A phenylalanine sits near the middle of the site on FliJ, a flagellar protein from Pseudomonadota, on a helical surface that mixes aromatic and charged side chains. The starting design, a 66-residue minibinder, lays two helices across it.

Target sequence: MPKPFSLQPLLHLAQQKNDAALKNLGKLNKQQQSAQDKLAMLQQFRRDYQEKFQDAARGGMAPIDLRNFQDFIYRLDQAIEQQQRVIEHATDSVNSGRVELKDARRKMQSFDTLAQRHIEAEKKREAKAEQKMQDEYSGRFAAQKTAEKNDDESEPHIRSES

Starting binder: DSEKEIKDLKSMAERAIYFFSRYLKSQPENGSDGEKRRIKKAFLRTLKAAKVVLEVLVDSEEKKRR

The two are predicted to dock like this:
């Protein structure tokens, strides 16, 4: 009759925390990748706009058009700098999520080790109890033979029930 | 003043779209089909760029209010 693993609820809780940390890390990785993709797009726009500006300037530009282009390039550079800060924050969040996952895995592995030790201890207890039962059965059989030699019990076919 | 900055960003985006619309319309019509596709793609990327710049900078200005 094996005893239940008394720490099973804590193992389940540790597994739930590990699953939550893994799911959260996946979300943070996706957010970081999306932010990096946006930066790459802004940088490609910056290159494309510089080339198009140079082409337009060779063809002659009104002073107002030149000013408007320079203003847009300035704002594009501001957006690039801001997006770099967004990526730094997202990277810090990913790093924190990795630490949380690592800690959750350590706890889960600790409870897995305890669960394995419990299983092994219950197997030893069951094996010892089974051997003790076999030893008592053999001794009881020998004692019953001695009682049958000495006198005839009134019991025709019956033993104490099990 | 964050409201003035957001208004200036919107005006910048409108001017960039107008400028590149004029620039793309001034390209020769006699270009190859490949060149026409590249010009159309460049215009669509200009619209996307202006939208993304607005999103990034407006979000940044709104965070300063908080």
């Amino acid at each position: 009759m094996p005893k239940p693993f008394s720490l099973q609820p804590l193992l389940h809780l540790a597994q739930q925390k590990n699953d939550a940390a893994l799911k959260n890390l996946g979300k943070l990785n996706k957010q970081q990748q999306s932010a990096q993709d946006k930066l790459a797009m802004l940088q490609q726009f910056r290159r494309d706009y510089q080339e198009k500006f140079q082409d337009a300037a060779r063809g002659g530009m009104a002073p107002i058009d030149l000013r408007n282009f320079q203003d847009f390039i300035y704002r594009l550079d501001q957006a690039i700098e801001q997006q770099q800060r967004v990526i730094e924050h997202a990277t810090d969040s990913v790093n924190s999520g990795r630490v949380e996952l690592k800690d959750a895995r350590r706890k889960m592995q600790s409870f897995d080790t305890l669960a394995q030790r419990h299983i092994e201890a219950e197997k030893k207890r069951e094996a010892k109890a089974e051997q003790k039962m076999q030893d008592e059965y053999s001794g009881r059989f020998a004692a019953q033979k001695t009682a049958e030699k000495n006198d005839d019990e009134s019991e025709p076919h019956i033993r104490s029930e099990s | 003043d964050s409201e003035k900055e957001i208004k200036d960003l919107k005006s910048m985006a409108e001017r960039a779209i107008y400028f590149f619309s004029r620039y793309l319309k001034s390209q020769p019509e006699n270009g190859s089909d490949g060149e026409k596709r590249r010009i159309k793609k460049a215009f669509l990327r200009t619209l996307k760029a202006a939208k993304v710049v607005l999103e990034v900078l407006v979000d940044s200005e709104e965070k300063k209010r908080r």

All structures and binding effects here are computed from modelled interfaces, and none is measured.

The binder's first helix runs past target Arg75, Phe72, Asp71 and Asp65. Its second covers target Met41, Phe45, Ala79 and Gln82. Each round mutates the working design, the best binder so far, which at first is the starting one.

The Met12→Ser/Ala42→Asp variant's predicted grip on the target is tighter than before. On the first helix, Met12 packs against target Phe72 and Arg75, whereas the small serine hydrogen-bonds to target Asp71. Position 42, on the second helix, only grazes target Lys52 with either side chain. Elsewhere, binder Tyr23 gains contact with target Lys52 and Asp55, and binder Thr46 with target Phe45, while binder Val53 loses target Arg75. The new hydrogen bonds may help, but neither mutation can be credited alone. Both enter the working design.

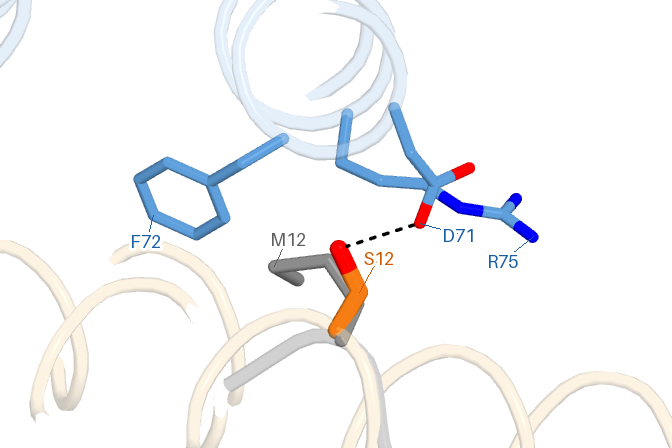
Met12→Ser near target Asp71, Phe72 and Arg75, with the old side chain in gray, the new one in orange and target residues in blue. Only one of the repeated predictions is pictured each time, with dashes for its possible hydrogen bonds; some don't hold up in repeat predictions, and the text doesn't count them.

Flag on Lys48→Asp/Ala49→Lys/Ser60→Leu: a large predicted affinity loss. These second-helix positions normally touch target Met41, Phe45 and Gln82, respectively, but the variant has no reliable modelled pose. A long, charged lysine may fit poorly where alanine lies against an aromatic ring, though the three effects cannot be separated. The working design stands.

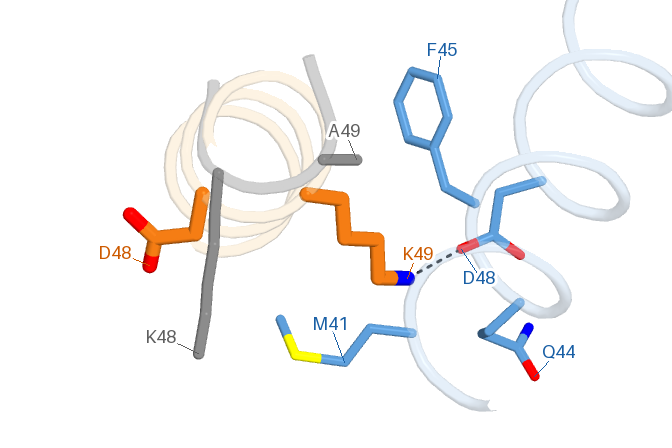
Ala49→Lys and Lys48→Asp beside target Met41, Gln44, Phe45 and Asp48.

Glu5→Asp/Ala50→Ile renders the binder neither more nor less potent at binding the target, by prediction. The shorter aspartate gives up the salt bridge to target Arg75, while isoleucine packs against target Phe72, which alanine only brushes. A loss and a gain may cancel, or both may matter little. Neither is kept.

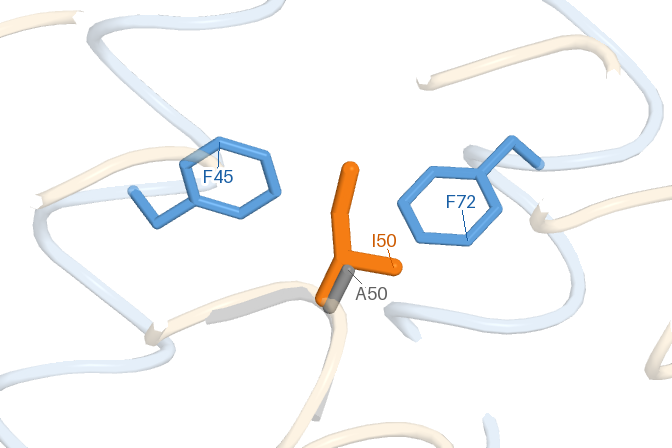
Ala50→Ile with target Phe45 and Phe72.

The Asp42→Tyr variant is predicted to bind the target worse. Tyrosine packs against target Lys52 where aspartate hardly reaches it, so added contact is not necessarily a benefit. Perhaps a negative charge near that lysine is worth more than a ring against it. Asp42 stays.

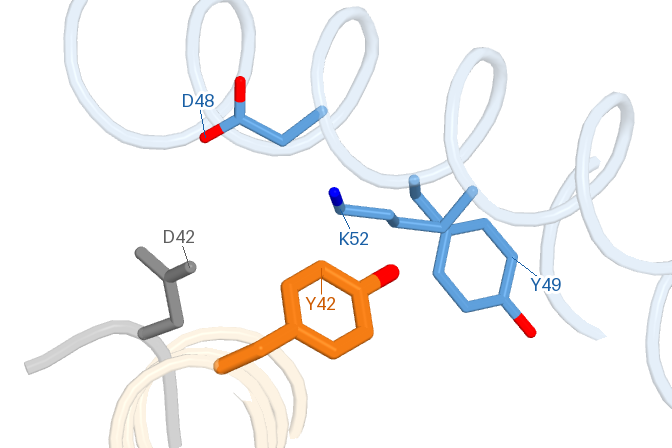
Asp42→Tyr near target Asp48, Tyr49 and Lys52.

With Phe20→Leu/Val52→Lys/Leu54→Tyr, the binder's modelled hold on the target loosens sharply. Binder Phe20 ordinarily rests on target Tyr49 and Lys52, binder Val52 meets target Lys38, Met41 and Leu42, and Leu54 has no steady partner. No dependable pose emerges. Losing a ring could hurt, as could placing a positive charge on a greasy patch beside a lysine. All three are dropped.

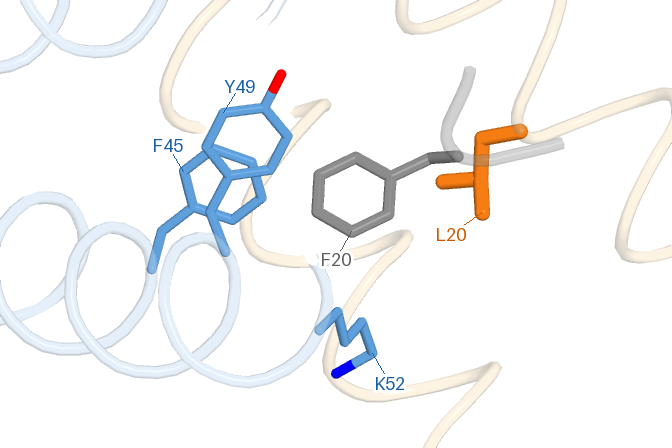
Phe20→Leu, laid onto the earlier pose, with target Phe45, Tyr49 and Lys52.

Carrying Leu57→Val, the binder is expected to attach much less firmly. Leucine reaches from the second helix to target Arg75, Gln78 and Ala79, and with valine the binder cannot be placed with confidence. This single mutation shows that hydrophobicity alone is not enough. Valine is shorter, branches close to the backbone and is less at home in a helix, any of which could matter. Leu57 is retained.

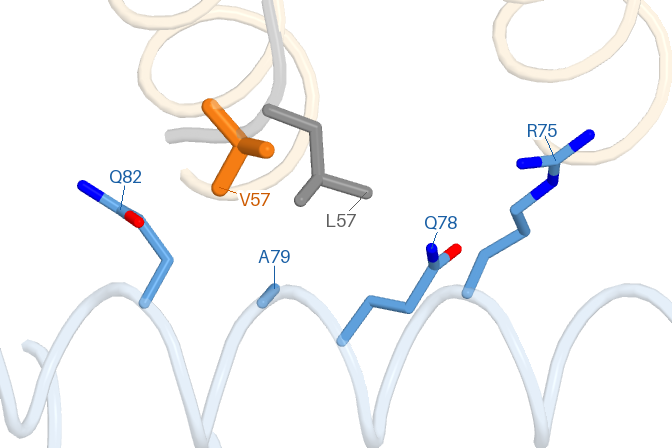
Leu57→Val, laid onto the earlier pose, among target Arg75, Gln78, Ala79 and Gln82.

The Ser12→Tyr/Ala13→Val/Val56→Ser variant's computed grip is far looser than before, and its pose is uncertain. It replaces the serine bonded to target Asp71, enlarges an alanine at the edge of target Phe72, and puts a polar group where valine packs on target Ala79 and Gln82. Crowding on one helix and lost packing on the other are both plausible. The variant is set aside.

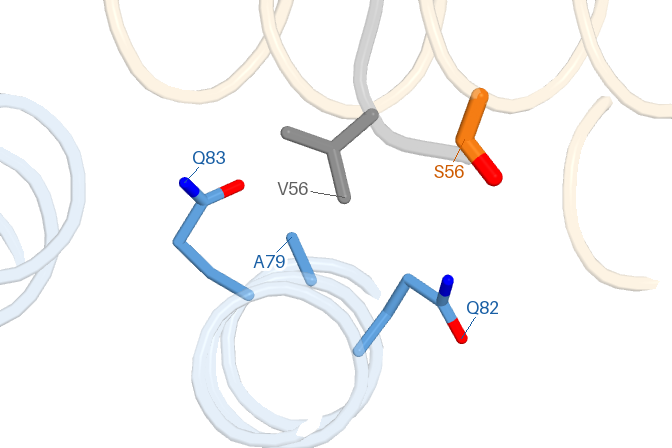
Val56→Ser, laid onto the earlier pose, with target Ala79, Gln82 and Gln83.

Flag on Phe19→Asn/Phe20→Arg/Leu57→Arg: a probable steep loss of affinity in the model. Polar or charged groups replace the binder's hydrophobic contacts with target Met61, Tyr49 and the patch around Ala79, and no convincing complex forms. Such groups are costly to bury, and the arginine at 57 might also repel target Arg75. Nothing carries forward.

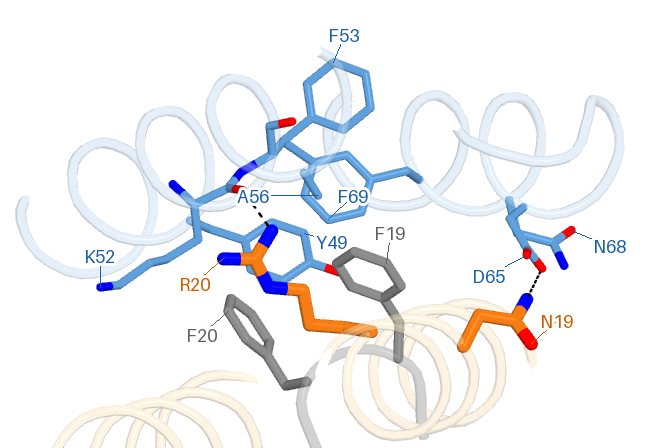
Phe19→Asn and Phe20→Arg with target Tyr49, Lys52, Phe53, Ala56, Asp65, Asn68 and Phe69.

Lys48→Tyr leaves the binder's predicted potency about where it was. Either side chain packs on target Met41, suggesting that the lysine's charge is dispensable. Elsewhere, binder Ala50, Val53 and Ser60 gain contacts with target Phe72, Arg75 and Gln82, respectively, while binder Tyr23 loses target Lys52 and Asp55. With no net benefit, Lys48 remains.

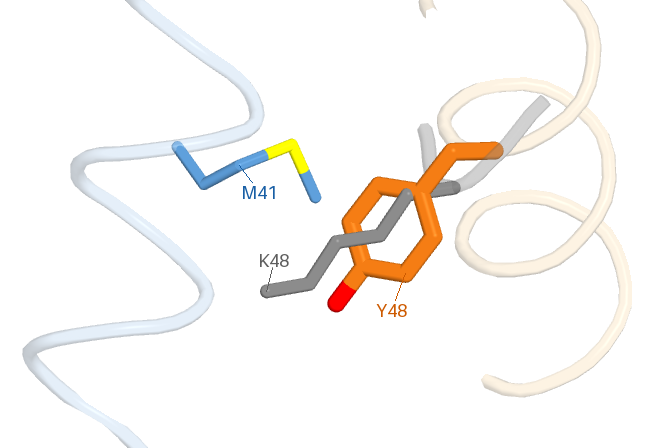
Lys48→Tyr beside target Met41.

The Ala13→Phe variant binds the target much worse, the prediction suggests. Alanine on the first helix only skims target Phe72, yet a ring in its place leaves no trustworthy pose. A lightly touching residue need not have spare room around it, and the bulk probably disturbs the interface or the binder's own packing. Ala13 is kept.

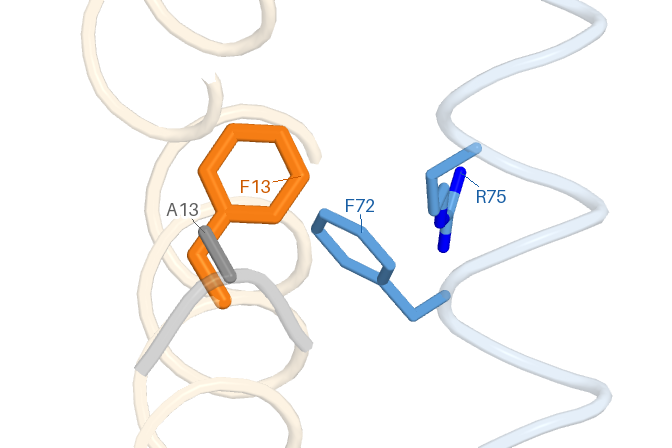
Ala13→Phe near target Phe72 and Arg75.

With Glu5→Asp/Tyr23→Trp/Leu57→Ile, the predicted hold weakens greatly, and the binding mode is unresolved. Tryptophan lacks the hydroxyl that binder Tyr23 can offer target Asp55, and isoleucine, like valine, branches near the backbone at the contact with target Arg75, Gln78 and Ala79. These two are likelier causes than Glu5→Asp, which appeared earlier in a neutral pair. The working design is unchanged.

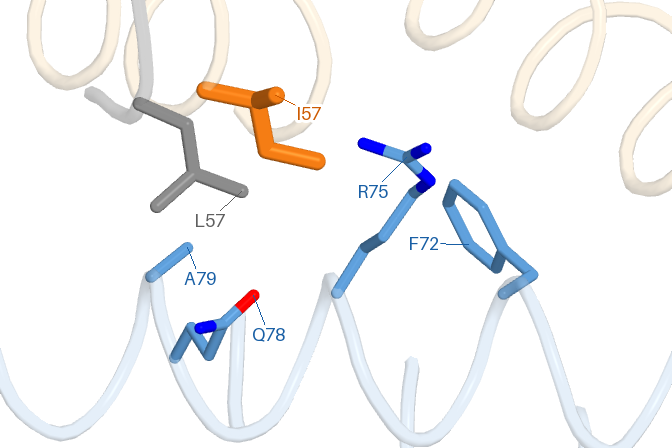
Leu57→Ile with target Phe72, Arg75, Gln78 and Ala79.

Carrying Phe19→Trp, the binder is predicted to attach more firmly. Phenylalanine at this first-helix position touches target Met61, whereas tryptophan lies against target Tyr49, Lys52, Phe53, Ala56 and Asp65. Its broad double ring appears to suit this partly aromatic surface. Because the mutation comes alone, the gain can be assigned to it, and Trp19 joins the working design.

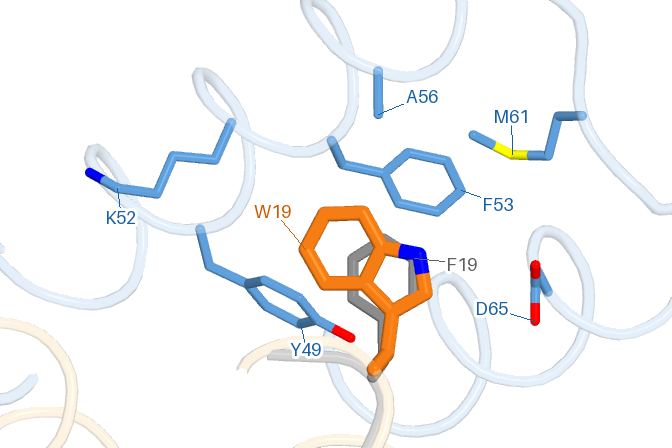
Phe19→Trp with target Tyr49, Lys52, Phe53, Ala56, Met61 and Asp65.

The Ala16→Glu/Arg45→His/Lys48→Phe variant's modelled grip is much looser than before, with no credible pose. Glutamate brings a charge to where binder Ala16 packs on target Phe72, and histidine replaces the arginine paired with target Asp48. Since binder position 48 has accepted a ring against target Met41, suspicion falls mainly on the other two mutations. None is adopted.

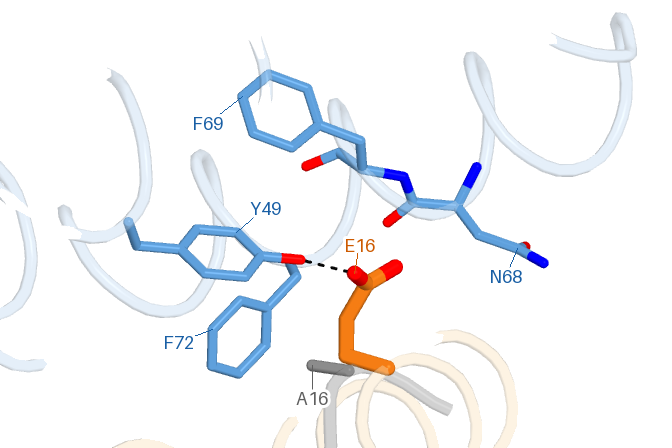
Ala16→Glu among target Tyr49, Asn68, Phe69 and Phe72.

Flag on Glu5→Asp/Ser12→Arg: a likely major drop in computed affinity. Binder Glu5 now makes only glancing contact with target Arg75, so losing the serine bonded to target Asp71 looks more important. Arginine might seem a natural partner for that aspartate, but it also brings bulk and positive charge near target Arg75. The pose is too uncertain to confirm this, and the pair is discarded.

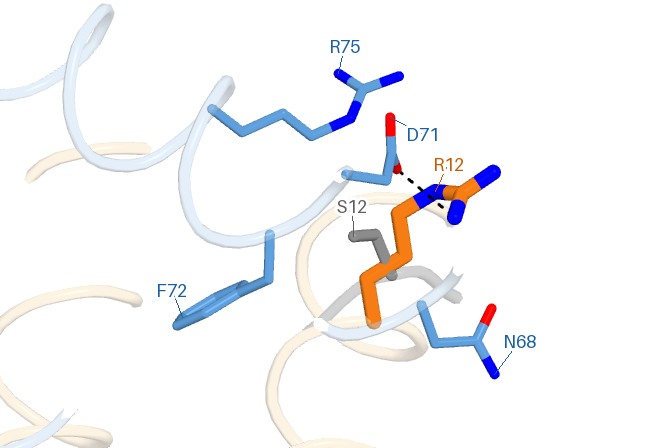
Ser12→Arg near target Asn68, Asp71, Phe72 and Arg75.

Leu9→Phe/Phe20→His/Lys48→Gln renders the binder far less potent in the prediction. The original residues pack, in turn, on target Arg75, on target Phe45, Tyr49 and Lys52, and on target Met41. The variant settles into no clear pose. A smaller, more polar histidine may serve the aromatic patch poorly, but it is not tested alone. The working design stays.

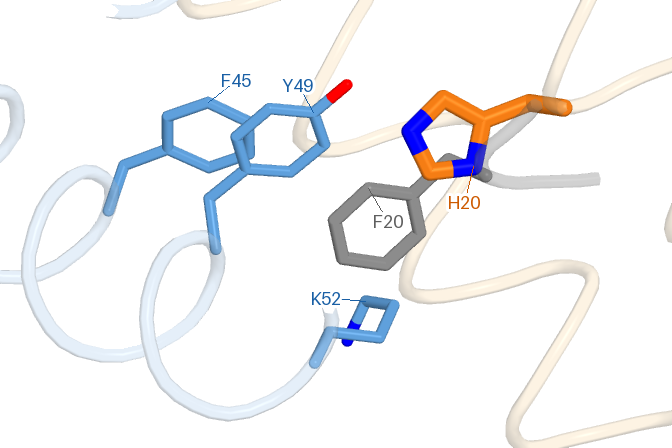
Phe20→His with target Phe45, Tyr49 and Lys52.

The Gly31→Ala variant probably binds worse, according to the model. Neither residue makes steady target contact from this loop position, yet binder Trp19 loses its packing on target Lys52, Phe53 and Ala56. Glycine permits backbone angles that alanine resists, so the loop may help position the helices. Gly31 is preserved.

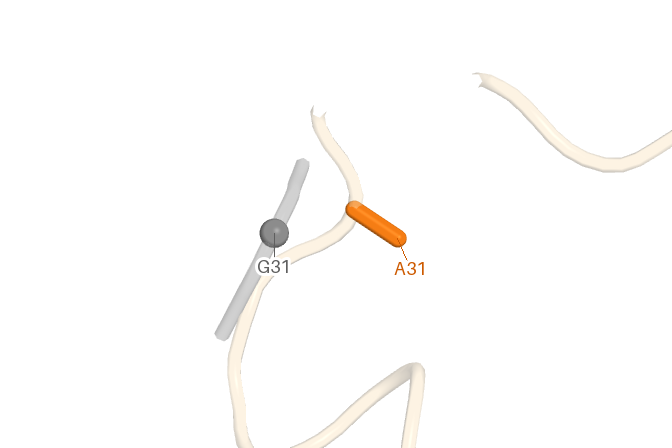
Gly31→Ala, with the old binder laid onto the new pose and no target residue close enough to draw.

With Val56→Ala/Ser60→Ile, the computed hold slackens severely, and no pose can be trusted. Alanine offers less surface than binder Val56 to target Ala79 and Gln82, while isoleucine adds branched bulk beside that glutamine. Both variants that shrink Val56 fare badly, although each carries other mutations. This pair is left behind.

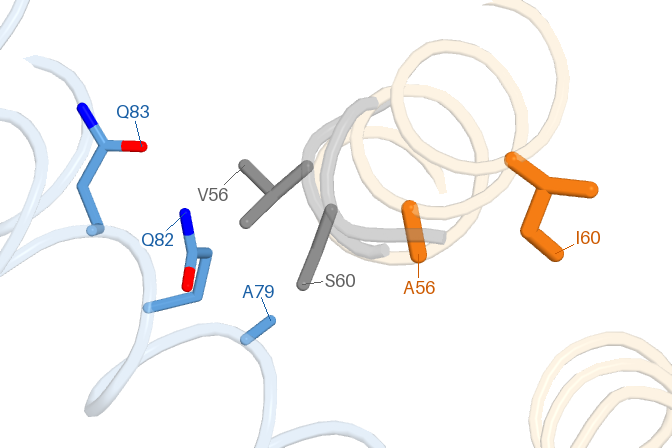
Val56→Ala and Ser60→Ile, laid onto the earlier pose, with target Ala79, Gln82 and Gln83.

Carrying Phe20→Met/Ala49→Ser/Leu57→Phe, the binder is expected to attach far less firmly. The mutations remove a ring from beside target Tyr49, put a hydroxyl against target Phe45, and add bulk near target Arg75 and Ala79. Without a well-defined pose, the cause remains open. None is taken up.

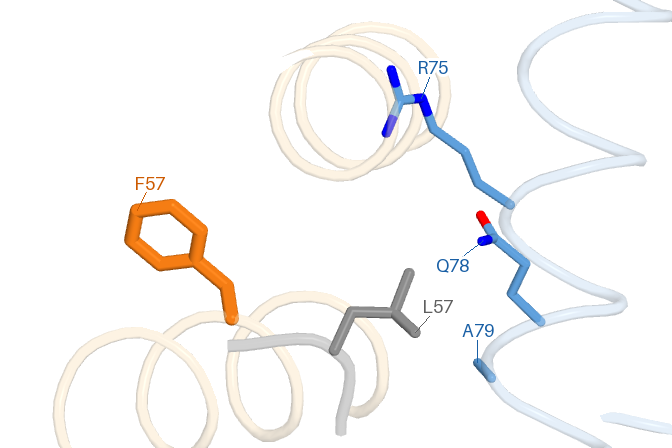
Leu57→Phe, laid onto the earlier pose, with target Arg75, Gln78 and Ala79.

The Gln27→Lys/Thr46→Met/Ser60→Leu variant's predicted grip is tighter than before. From the loop, where glutamine has no steady partner, lysine forms a salt bridge with target Asp55. Methionine keeps threonine's contact with target Phe45, and leucine keeps serine's with target Gln82, each offering more nonpolar surface. The gain comes despite binder Asp42 nearing the like-charged target Asp48, and it belongs to the three mutations together. Leu60's presence also suggests that the earlier Lys48→Asp/Ala49→Lys/Ser60→Leu loss owed more to its companions. All three enter the working design.

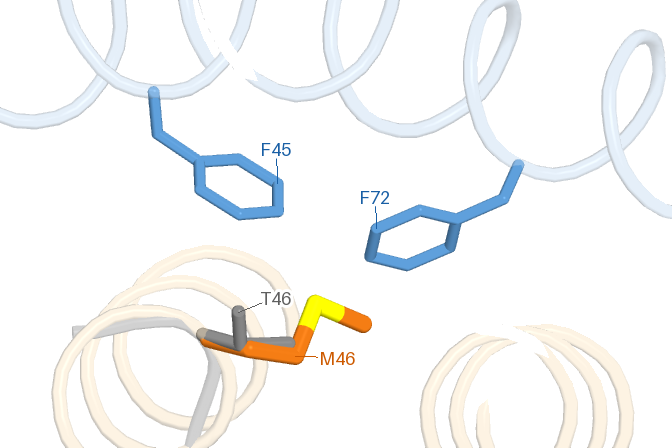
Thr46→Met with target Phe45 and Phe72.

This design is the best overall, with a confidently modelled interface and far better predicted binding than the start. It carries Met12→Ser/Phe19→Trp/Gln27→Lys/Ala42→Asp/Thr46→Met/Ser60→Leu.

Final binder: DSEKEIKDLKSSAERAIYWFSRYLKSKPENGSDGEKRRIKKDFLRMLKAAKVVLEVLVDLEEKKRR

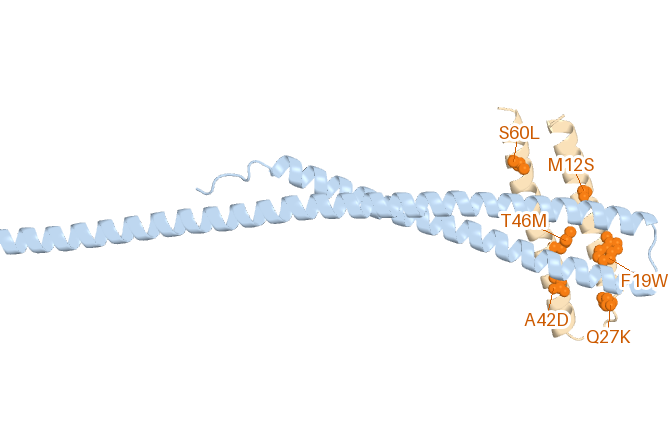
The final complex, with the target in pale blue, the binder in pale orange and side chains that differ from the start as orange spheres.

For this target, the predictions favor a closely fitted hydrophobic centre with polar partners around it. The clearest preferences in the binder are tryptophan at 19 against target Tyr49 and Phe53, leucine at 57 against target Arg75, Gln78 and Ala79, a small residue at 13, and glycine at loop position 31. With less isolated evidence, they favor binder Phe20, alanines at 16 and 49 facing target Phe72 and Phe45, valines at 52 and 56, and nonpolar side chains at 46 and 60. Around the rim, the best model pairs binder Ser12 with target Asp71, binder Tyr23 and Lys27 with target Asp55, and binder Asp42 with target Lys52. Binder position 48 accepts lysine or tyrosine. The predictions argue against charges on the hydrophobic patches, bulk at 13 and probably 12, tyrosine at 42, and even modest changes of shape at 57.